The target was the chemotaxis protein CheW from Bacillota.

Target sequence: MKRIVIFGLGSELYGMDIYELQEIIRMVEITRIPKAPSFIEGVINLRGKVIPIIDLKKKFGIVGDENSSERRIIVANIGEQKAGLIVDHVSEVTTVRDEDIEQPPAVLGLESRFISGLAKLGERIVILLKADEILNAMEKKELKNLSEEETNDEASQNI

Starting binder, a nanobody, numbered sequentially along its chain: QVQLQESGGGSVQPGGSLTLSCAASGYTLSNNWMGWFRQAPGKENEGVAAISWSDGDTTYADSVKGRFTISRDNAKDTVYLRMNSLKPEDTAIYYCASFFDFDFNEDLVSYWGQGTQVTVSS

A model of the two together, with the target as the first chain:
């Protein structure tokens, strides 16, 4: 059995293991970072800690309604880092039996390594994500490199 | 598997005090909110008080502000609800909860305790 949080992106439902999450917050003002990769919306200050923000619809190429008041930020552990994931809404926390989880179709290939399975919950299909696979190794490095450029001083700016 | 165990419930007279405790076991992540909901007879479940596991921020329902204090012992993985100036309206089953959202959205509760009865009567 696995406990998941269910959230929406576009017209589809997604799920993530609750042990990968820290908290869910309402939308707050996002500070844009110059020269950030396109998958990065910016950063927020969460109780004194800087948290990078990723718009999951943009990351996955999902077209949808951008002006929902139900949008939330899921603060999750992605590898050894924390990041905020913008989602269209968060529905519930529920339990999924292992027997109700199917392997993703093989046709999805390498571009969908972040999908761990498809859960059937009554008549609903929930696409299960691996939080630490949402960013590939290169994307995680790009975020780290951006943070290093933002911490430079005047003397190191011209190197 | 996370388990939440409440204790400290009971009967008191109006104006009295009671302290509830909730011990968490099997819990390996400490970044969630923990706190208390209550359900009075014939009423909907309502949030009472919550404390952030990571930084100790607190929130309270308006009906209990100034009378109830939530606190936490990180070494014991235990939260406490000190209830002072109790009123008959505080009579309810009090549930410990672990959840992600400080606005008391019960659909986002990860784990519930079994509940402990608090009765305030003259």
């Amino acid at each position: 059995m696995k406990r998941i949080v269910i959230f929406g992106l576009g017209s589809e439902l997604y799920g993530m293991d609750i042990y990968e999450l820290q908290e869910i917050i309402r939308m707050v003002e996002i500070t844009r970072i110059p020269k950030a990769p396109s998958f990065i919306e910016g950063v927020i200050n969460l109780r004194g800690k800087v948290i990078p923000i990723i718009d999951l619809k943009k990351k996955f190429g999902i077209v949808g309604d951008e002006n929902s008041s139900e949008r939330r930020i899921i603060v999750a552990n992605i590898g050894e880092q924390k990041a905020g994931l913008i989602v269209d809404h968060v529905s519930e926390v529920t339990t999924v039996r292992d027997e109700d989880i199917e392997q993703p179709p093989a046709v999805l290939g390498l571009e969908s390594r972040f999908i761990s399975g498809l859960a059937k919950l009554g008549e609903r299909i929930v696409i299960l994500l691996k939080a630490d696979e949402i960013l590939n190794a290169m994307e995680k490095k790009e975020l780290k490199n951006l943070s290093e450029e933002e911490t430079n001083d005047e003397a190191s700016q011209n190197i | 598997q996370v388990q939440l165990q409440e204790s400290g419930g009971g009967s008191v007279q109006p104006g009295g005090s009671l302290t509830l405790s909730c011990a968490a076991s099997g819990y390996t992540l400490s970044n969630n909110w923990m706190g208390w909901f209550r359900q009075a007879p014939g009423k909907e479940n309502e949030g009472v008080a919550a404390i952030s596991w990571s930084d100790g921020d607190t929130t309270y329902a308006d009906s209990v502000k100034g009378r109830f204090t939530i606190s936490r012992d990180n070494a014991k993985d235990t939260v406490y609800l000190r209830m002072n100036s109790l009123k008959p309206e505080d009579t309810a089953i009090y549930y410990c909860a672990s959840f992600f959202d400080f606005d008391f959205n019960e659909d986002l509760v990860s784990y519930w305790g079994q509940g402990t009865q608090v009765t305030v009567s003259s």

All structures and binding effects here were computed, and none was measured.

## Variant 1: positions 31, 100 and 110

Swapping Asn31 to Phe, Phe100 to Leu and Ser110 to Asp in the binder produced looser predicted binding than the reference, initially the starting design. In CDR1, Asn31 had rested against target Gln22. In CDR3, Phe100 had covered a largely hydrophobic target patch including Ile18, Leu21, Ile24 and Val93, while Ser110 made a backbone hydrogen bond to target Arg3. The variant could not be placed reliably, so its contacts were unknown.

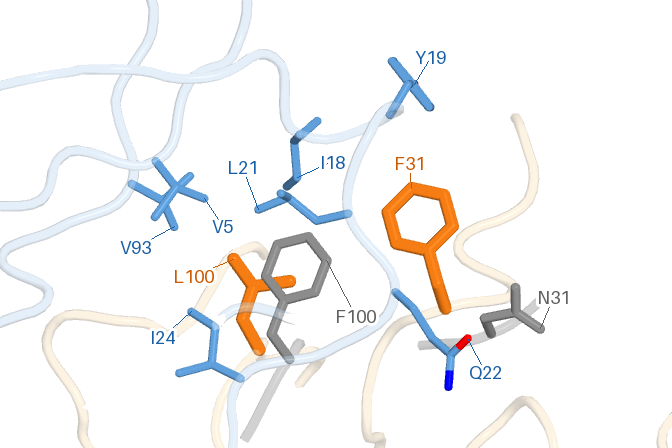
Phe100 to Leu and Asn31 to Phe near target Ile18, Gln22 and Ile24, with old side chains gray, new ones orange and target residues blue. Throughout, dashed lines are the polar contacts of just the one model drawn; only those that persist from model to model count as bonds in the text.

## Variant 2: positions 103 and 111

Under Asp103 to Asn and Tyr111 to Gln, predicted affinity went down. Binder Asp103 had formed a salt bridge with target Arg26, and Tyr111 had packed against target Arg3 and Ile18 and hydrogen-bonded to Tyr19. No dependable pose emerged, but losing either the charge or the ring could have been responsible.

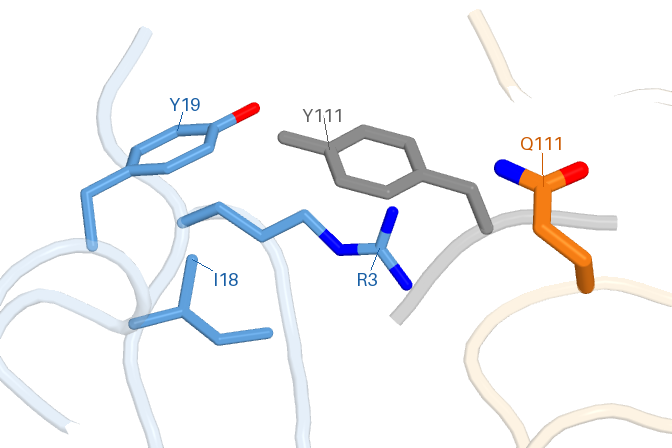
Tyr111 to Gln, with target Arg3, Ile18 and Tyr19.

## Variant 3: positions 107 and 110

The binder bearing Asp107 to Arg and Ser110 to Lys outperformed the reference in predicted binding. Arg107 kept the backbone hydrogen bond to target Val93 and added packing against target Glu92, an acidic neighbor that probably suited Arg better than Asp. Lys110 kept its backbone bond to target Arg3 and reached target Ile18, plausibly using its long hydrocarbon stem. Binder Phe100 also gained contact with target Val5. Both swaps entered the reference.

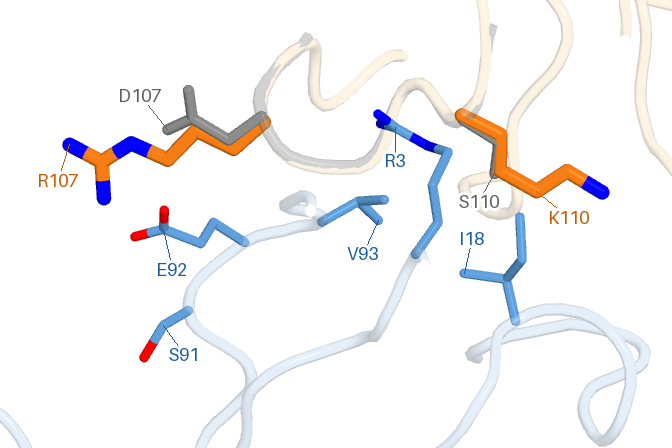
Asp107 to Arg and Ser110 to Lys, with target Arg3, Ile18, Glu92 and Val93.

## Variant 4: positions 27, 55 and 111

Compared with the reference, Tyr27 to Leu, Asp55 to Asn and Tyr111 to Met loosened predicted binding. Binder position 27 lost its contact with target Tyr19, and position 55, in CDR2, lost target Arg47. Met111 only grazed target Ile18 and Tyr19 and could not replace the tyrosine's hydrogen bond. Binder Asn31 and Phe100 shed contacts too, suggesting that the disturbance had spread.

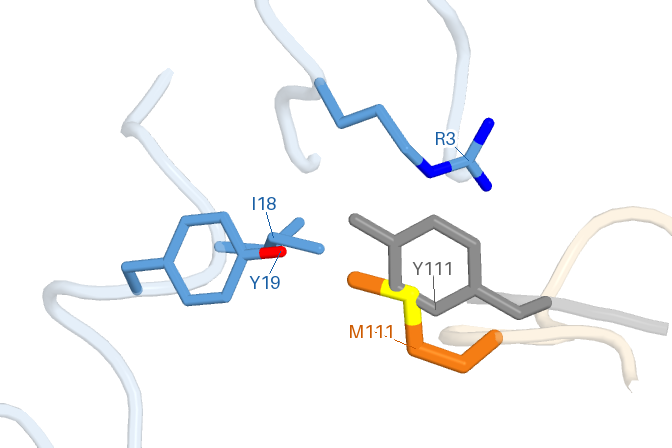
Tyr111 to Met, with target Arg3, Ile18 and Tyr19.

## Variant 5: positions 32 and 100

With Asn32 to Val and Phe100 to Leu, computed affinity fell. Binder Asn32 had held no lasting contact, whereas Phe100 had touched target Val5, Ile18, Val93 and the stretch from Leu21 to Ile24. A smaller side chain may have covered less of this patch, though the new arrangement was too uncertain to tell.

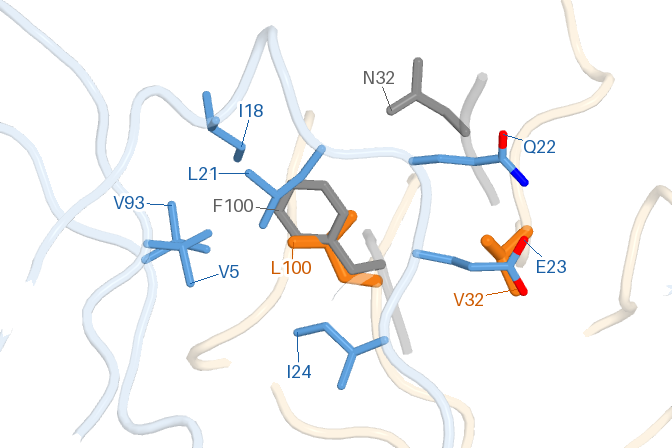
Phe100 to Leu and Asn32 to Val, with target Val5, Ile18, Leu21 and Ile24.

## Variant 6: positions 108 and 111

The binder carrying Leu108 to Tyr and Tyr111 to Arg was predicted to underperform the reference by a wide margin. Leu108 had lain against target Val90 and Glu92, and Tyr111 against target Ile18, with a hydrogen bond to Tyr19. Crowding at 108 and ring loss at 111 were both possible causes, with no trustworthy pose to distinguish them.

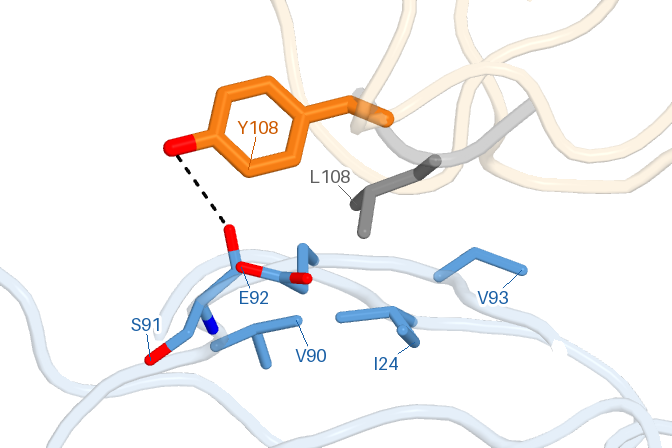
Leu108 to Tyr, with target Ile24, Val90 and Glu92.

## Variant 7: positions 31 and 109

Asn31 to His and Val109 to Thr produced far looser predicted binding than the reference. Binder Asn31 had packed against target Gln22, while Val109 had only brushed target Arg3 and Val93. The variant's placement was uncertain, and these modest contacts did not explain so large a loss.

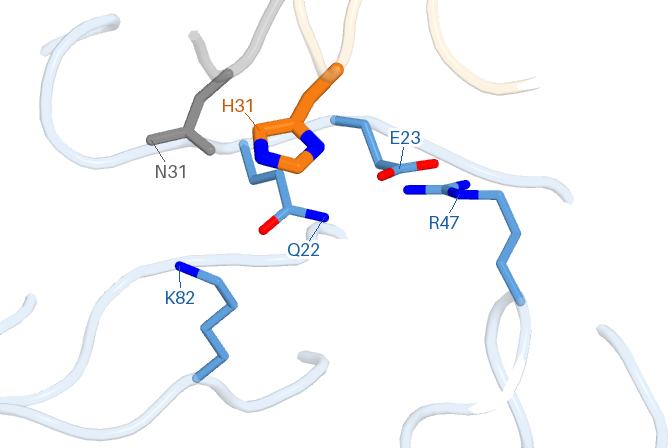
Asn31 to His, with target Gln22, Glu23 and Arg47.

## Variant 8: positions 108 and 110

Under Leu108 to Ser and Lys110 to Ser, predicted affinity dropped sharply, and no reliable pose was found. Serine was probably too short to replace either binder Leu108 against target Val90 and Glu92 or Lys110 against target Ile18. The swap at 110 also undid part of variant 3.

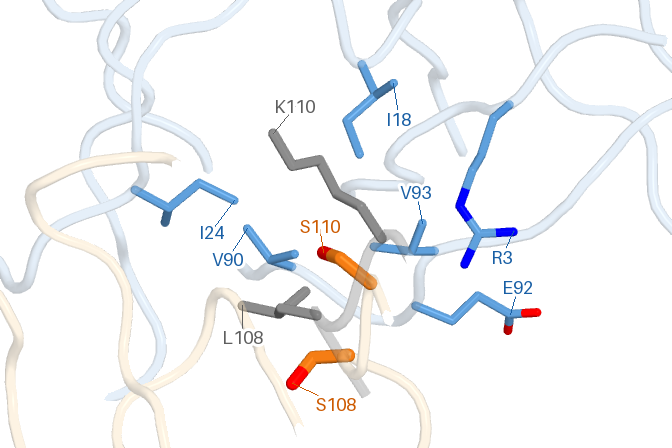
Lys110 to Ser and Leu108 to Ser, with target Ile18, Val90 and Glu92.

## Variant 9: positions 100 and 110

The binder with Phe100 to Leu and Lys110 to Arg underperformed the reference in the prediction. Arg preserved the charge at 110 but put a broader head where Lys had lain against target Ile18, near Arg3. Leu removed the ring from the target's hydrophobic patch. With the pose unresolved, neither swap could be singled out.

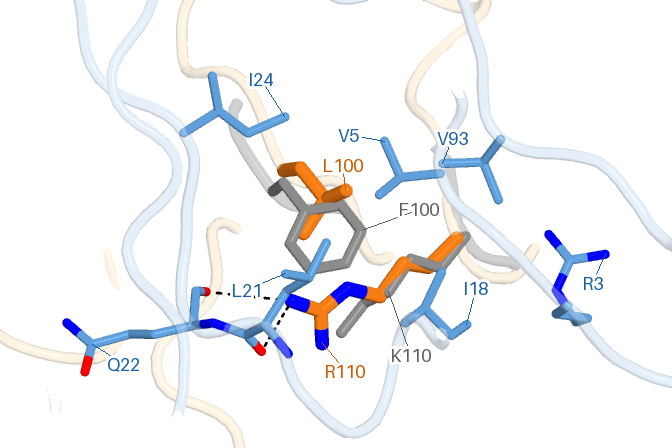
Phe100 to Leu and Lys110 to Arg, with target Arg3, Ile18 and Ile24.

## Variant 10: positions 55 and 100

Relative to the reference, Asp55 to Tyr and Phe100 to Trp gave much looser modelled binding. Binder Asp55 had sat against target Arg47, and Tyr removed its complementary charge. Trp may have been too bulky for the site Phe100 occupied among target Val5, Ile18 and Ile24, but there was no convincing pose to check.

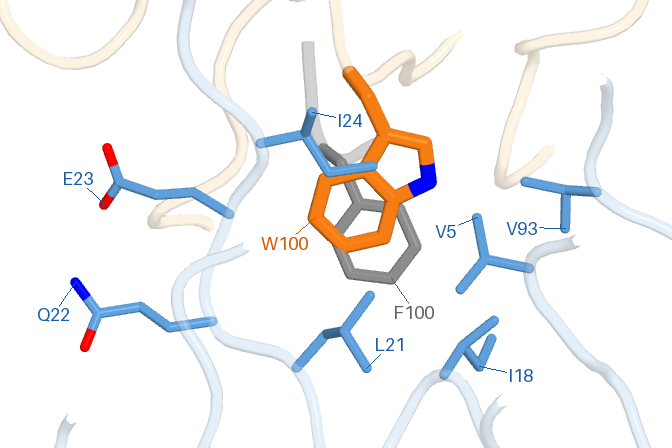
Phe100 to Trp, with target Val5, Ile18, Leu21 and Ile24.

## Variant 11: positions 32 and 33

Under Asn32 to Val and Trp33 to Tyr, predicted affinity went up. Binder Trp33 had scarcely reached target Glu23, whereas Tyr33 hydrogen-bonded to it, a natural pairing of hydroxyl and carboxylate. Position 32 made no consistent contact before or after, and binder Phe102 lost its packing against target Arg26. The new bond was the likeliest explanation, although an indirect effect of Val32 remained possible. Both swaps were carried forward.

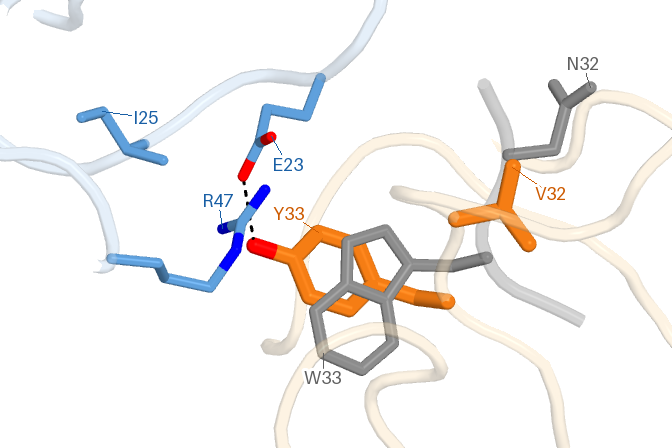
Trp33 to Tyr and Asn32 to Val, with target Glu23, Ile25 and Arg47.

## Variant 12: positions 31 and 100

The binder bearing Asn31 to Arg and Phe100 to Val fell far below the reference in predicted binding. Asn31 had no stable contact by this stage, and Arg brought a positive charge near target Lys49, probably causing repulsion. Val100 kept the backbone hydrogen bond to target Ile24 but packed only against Leu21 and Ile24, giving up much of the patch.

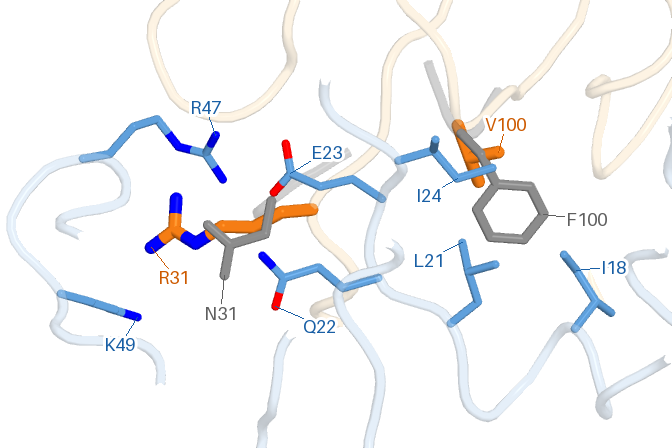
Phe100 to Val and Asn31 to Arg, with target Leu21, Ile24 and Lys49.

## Variant 13: positions 100, 101 and 111

Phe100 to Leu, Asp101 to Val and Tyr111 to Phe produced tighter predicted binding than the reference, and all were kept. Leu100 retained only its packing and backbone bond with target Ile24, but Val101 now packed there too, where Asp had hardly touched. Phe111 settled against target Ile18 and Tyr19, whereas Tyr111 had by then only skimmed Arg3 and Tyr19. Binder Lys110 gained a hydrogen bond to the backbone of target Leu21, while Asp103 lost its salt bridge to target Arg26 and Leu108 lost contact with target Ile24.

Leu100 had appeared in three losing variants, so its value probably depended on context. Here Val101 and Phe111 may have shared the hydrophobic coverage that Phe100 once supplied.

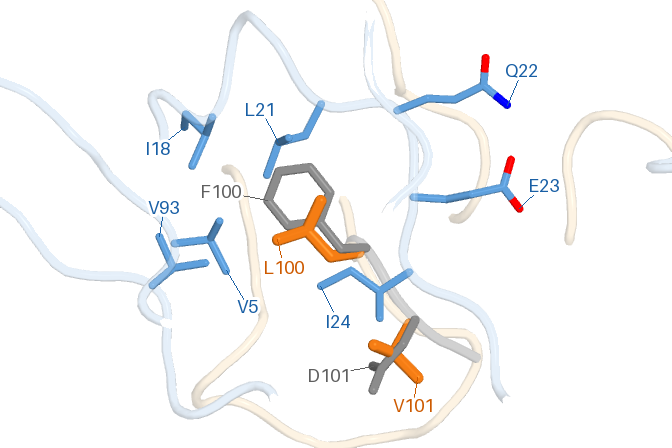
Phe100 to Leu and Asp101 to Val, with target Ile18, Leu21 and Ile24.

## Variant 14: positions 107 and 111

With Arg107 to Pro and Phe111 to Asn, computed affinity fell steeply, and the binder's position became uncertain. Arg107 had made a salt bridge to target Glu92 and a backbone bond to Val93. Proline has neither a charge nor a backbone NH, so it threatened both. Asn111 also offered little hydrophobic surface to target Ile18 and Tyr19.

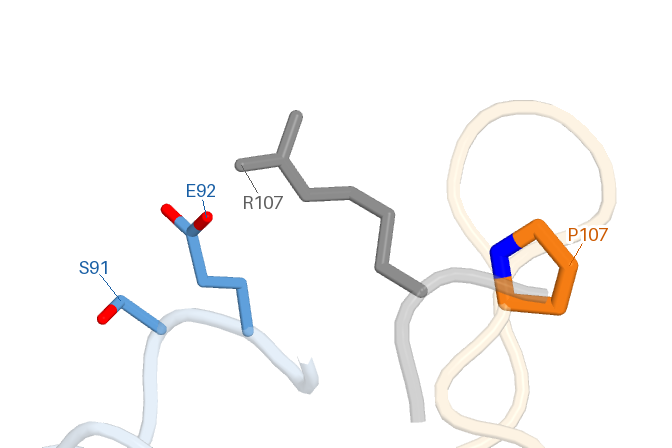
Arg107 to Pro, with target Ser91 and Glu92.

## Variant 15: positions 29 and 111

The binder carrying Leu29 to Ser and Phe111 to Val was predicted to underperform the reference. Leu29, in CDR1, had packed against target Glu20, Leu21 and Asn77, and Phe111 against target Ile18 and Tyr19. Neither replacement kept a regular contact. Val was still hydrophobic, which suggested that reach mattered as well at 111.

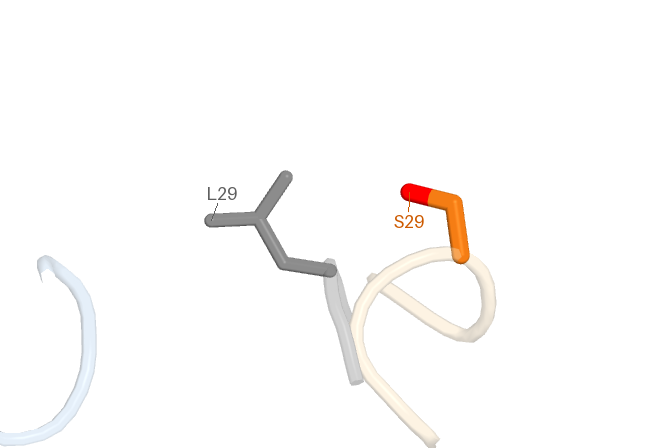
Leu29 to Ser, with the old binder laid onto the new pose and no target residue close enough to draw.

## Variant 16: positions 27 and 111

Tyr27 to Thr and Phe111 to Arg gave looser predicted binding than the reference. Binder position 27 lost its faint contacts with target Tyr19 and Asn77. Arg111 still lay against target Tyr19 but left Ile18, which a charged side chain probably suited less well than a ring. Binder Leu100 picked up Ile18, apparently without making up the difference.

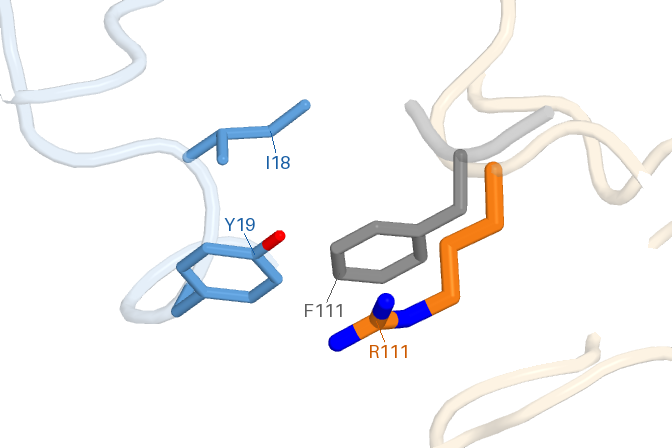
Phe111 to Arg, with target Ile18 and Tyr19.

## Variant 17: positions 33 and 100

Under Tyr33 to Met and Leu100 to Val, predicted affinity went down greatly. Met lacked the hydroxyl for binder Tyr33's hydrogen bond to target Glu23, and Val shortened the side chain lying against target Ile24. No credible pose resulted, though the loss echoed the earlier variant containing Val100.

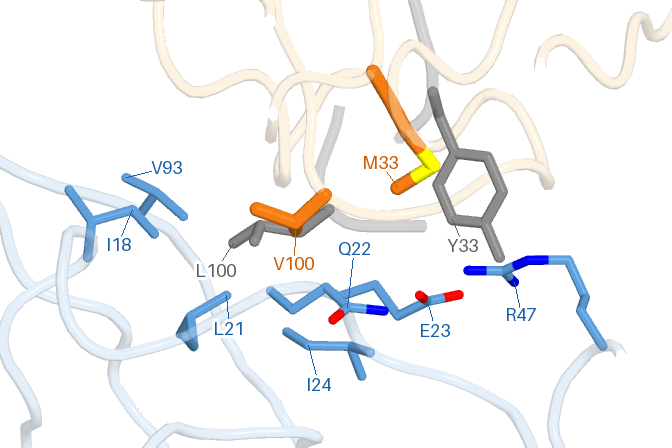
Leu100 to Val and Tyr33 to Met, with target Glu23 and Ile24.

## Variant 18: positions 52, 57 and 104

The binder bearing Ser52 to Leu, Asp57 to Ser and Phe104 to Tyr performed like the reference in predicted binding, and the swaps were not kept. None of the original residues had a persistent target contact. Leu52 gained packing against target Arg47 while binder Ser54 lost it, perhaps an even trade. Positions 57 and 104 stayed out of contact.

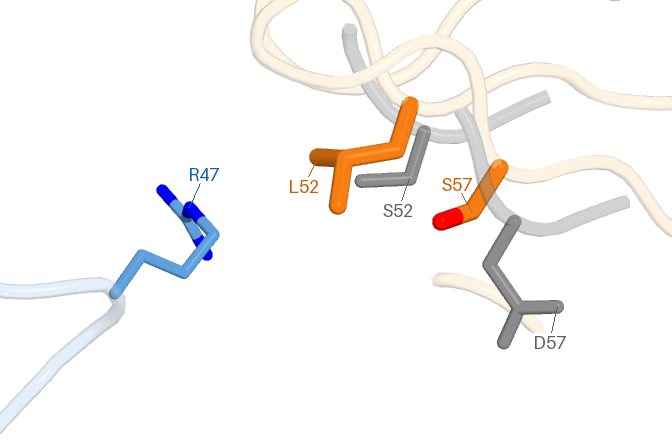
Ser52 to Leu and Asp57 to Ser, with target Arg47.

## What the predictions favored

Variant 13 was the best design overall, combining its own swaps with those of variants 3 and 11. It was predicted to bind far better than the start, with moderate confidence in the modelled interface.

Final sequence: QVQLQESGGGSVQPGGSLTLSCAASGYTLSNVYMGWFRQAPGKENEGVAAISWSDGDTTYADSVKGRFTISRDNAKDTVYLRMNSLKPEDTAIYYCASFLVFDFNERLVKFWGQGTQVTVSS

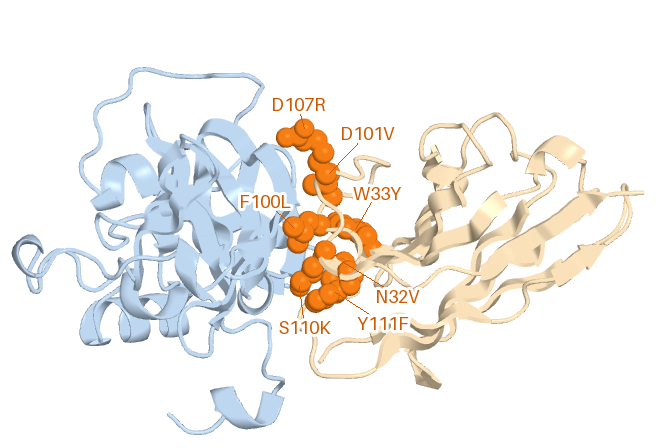
The final complex, with the target pale blue, the binder pale orange and side chains that differ from the start as orange spheres.

CDR3 carried most of the interface. The predictions favored hydrophobic side chains there: Leu100 and Val101 together against target Ile24, Leu108 against Val90 and Glu92, and Phe111 against Ile18 and Tyr19. They also favored Arg107 opposite target Glu92, and Lys110 reaching target Ile18 and the Leu21 backbone. Backbone hydrogen bonds tied this loop to target Arg3, Ile24 and Val93. Outside CDR3, binder Leu29 supplied packing around target Leu21, Tyr33 offered a hydroxyl to target Glu23, and Ser54 hydrogen-bonded to target Arg47.

The predictions disfavored variants with Val or Trp at binder position 100, nonaromatic residues at 111, Ser or Tyr at 108, Pro at 107, or a positive charge at 31 near target Lys49. Because the swaps always came in groups, each of these preferences remained an inference.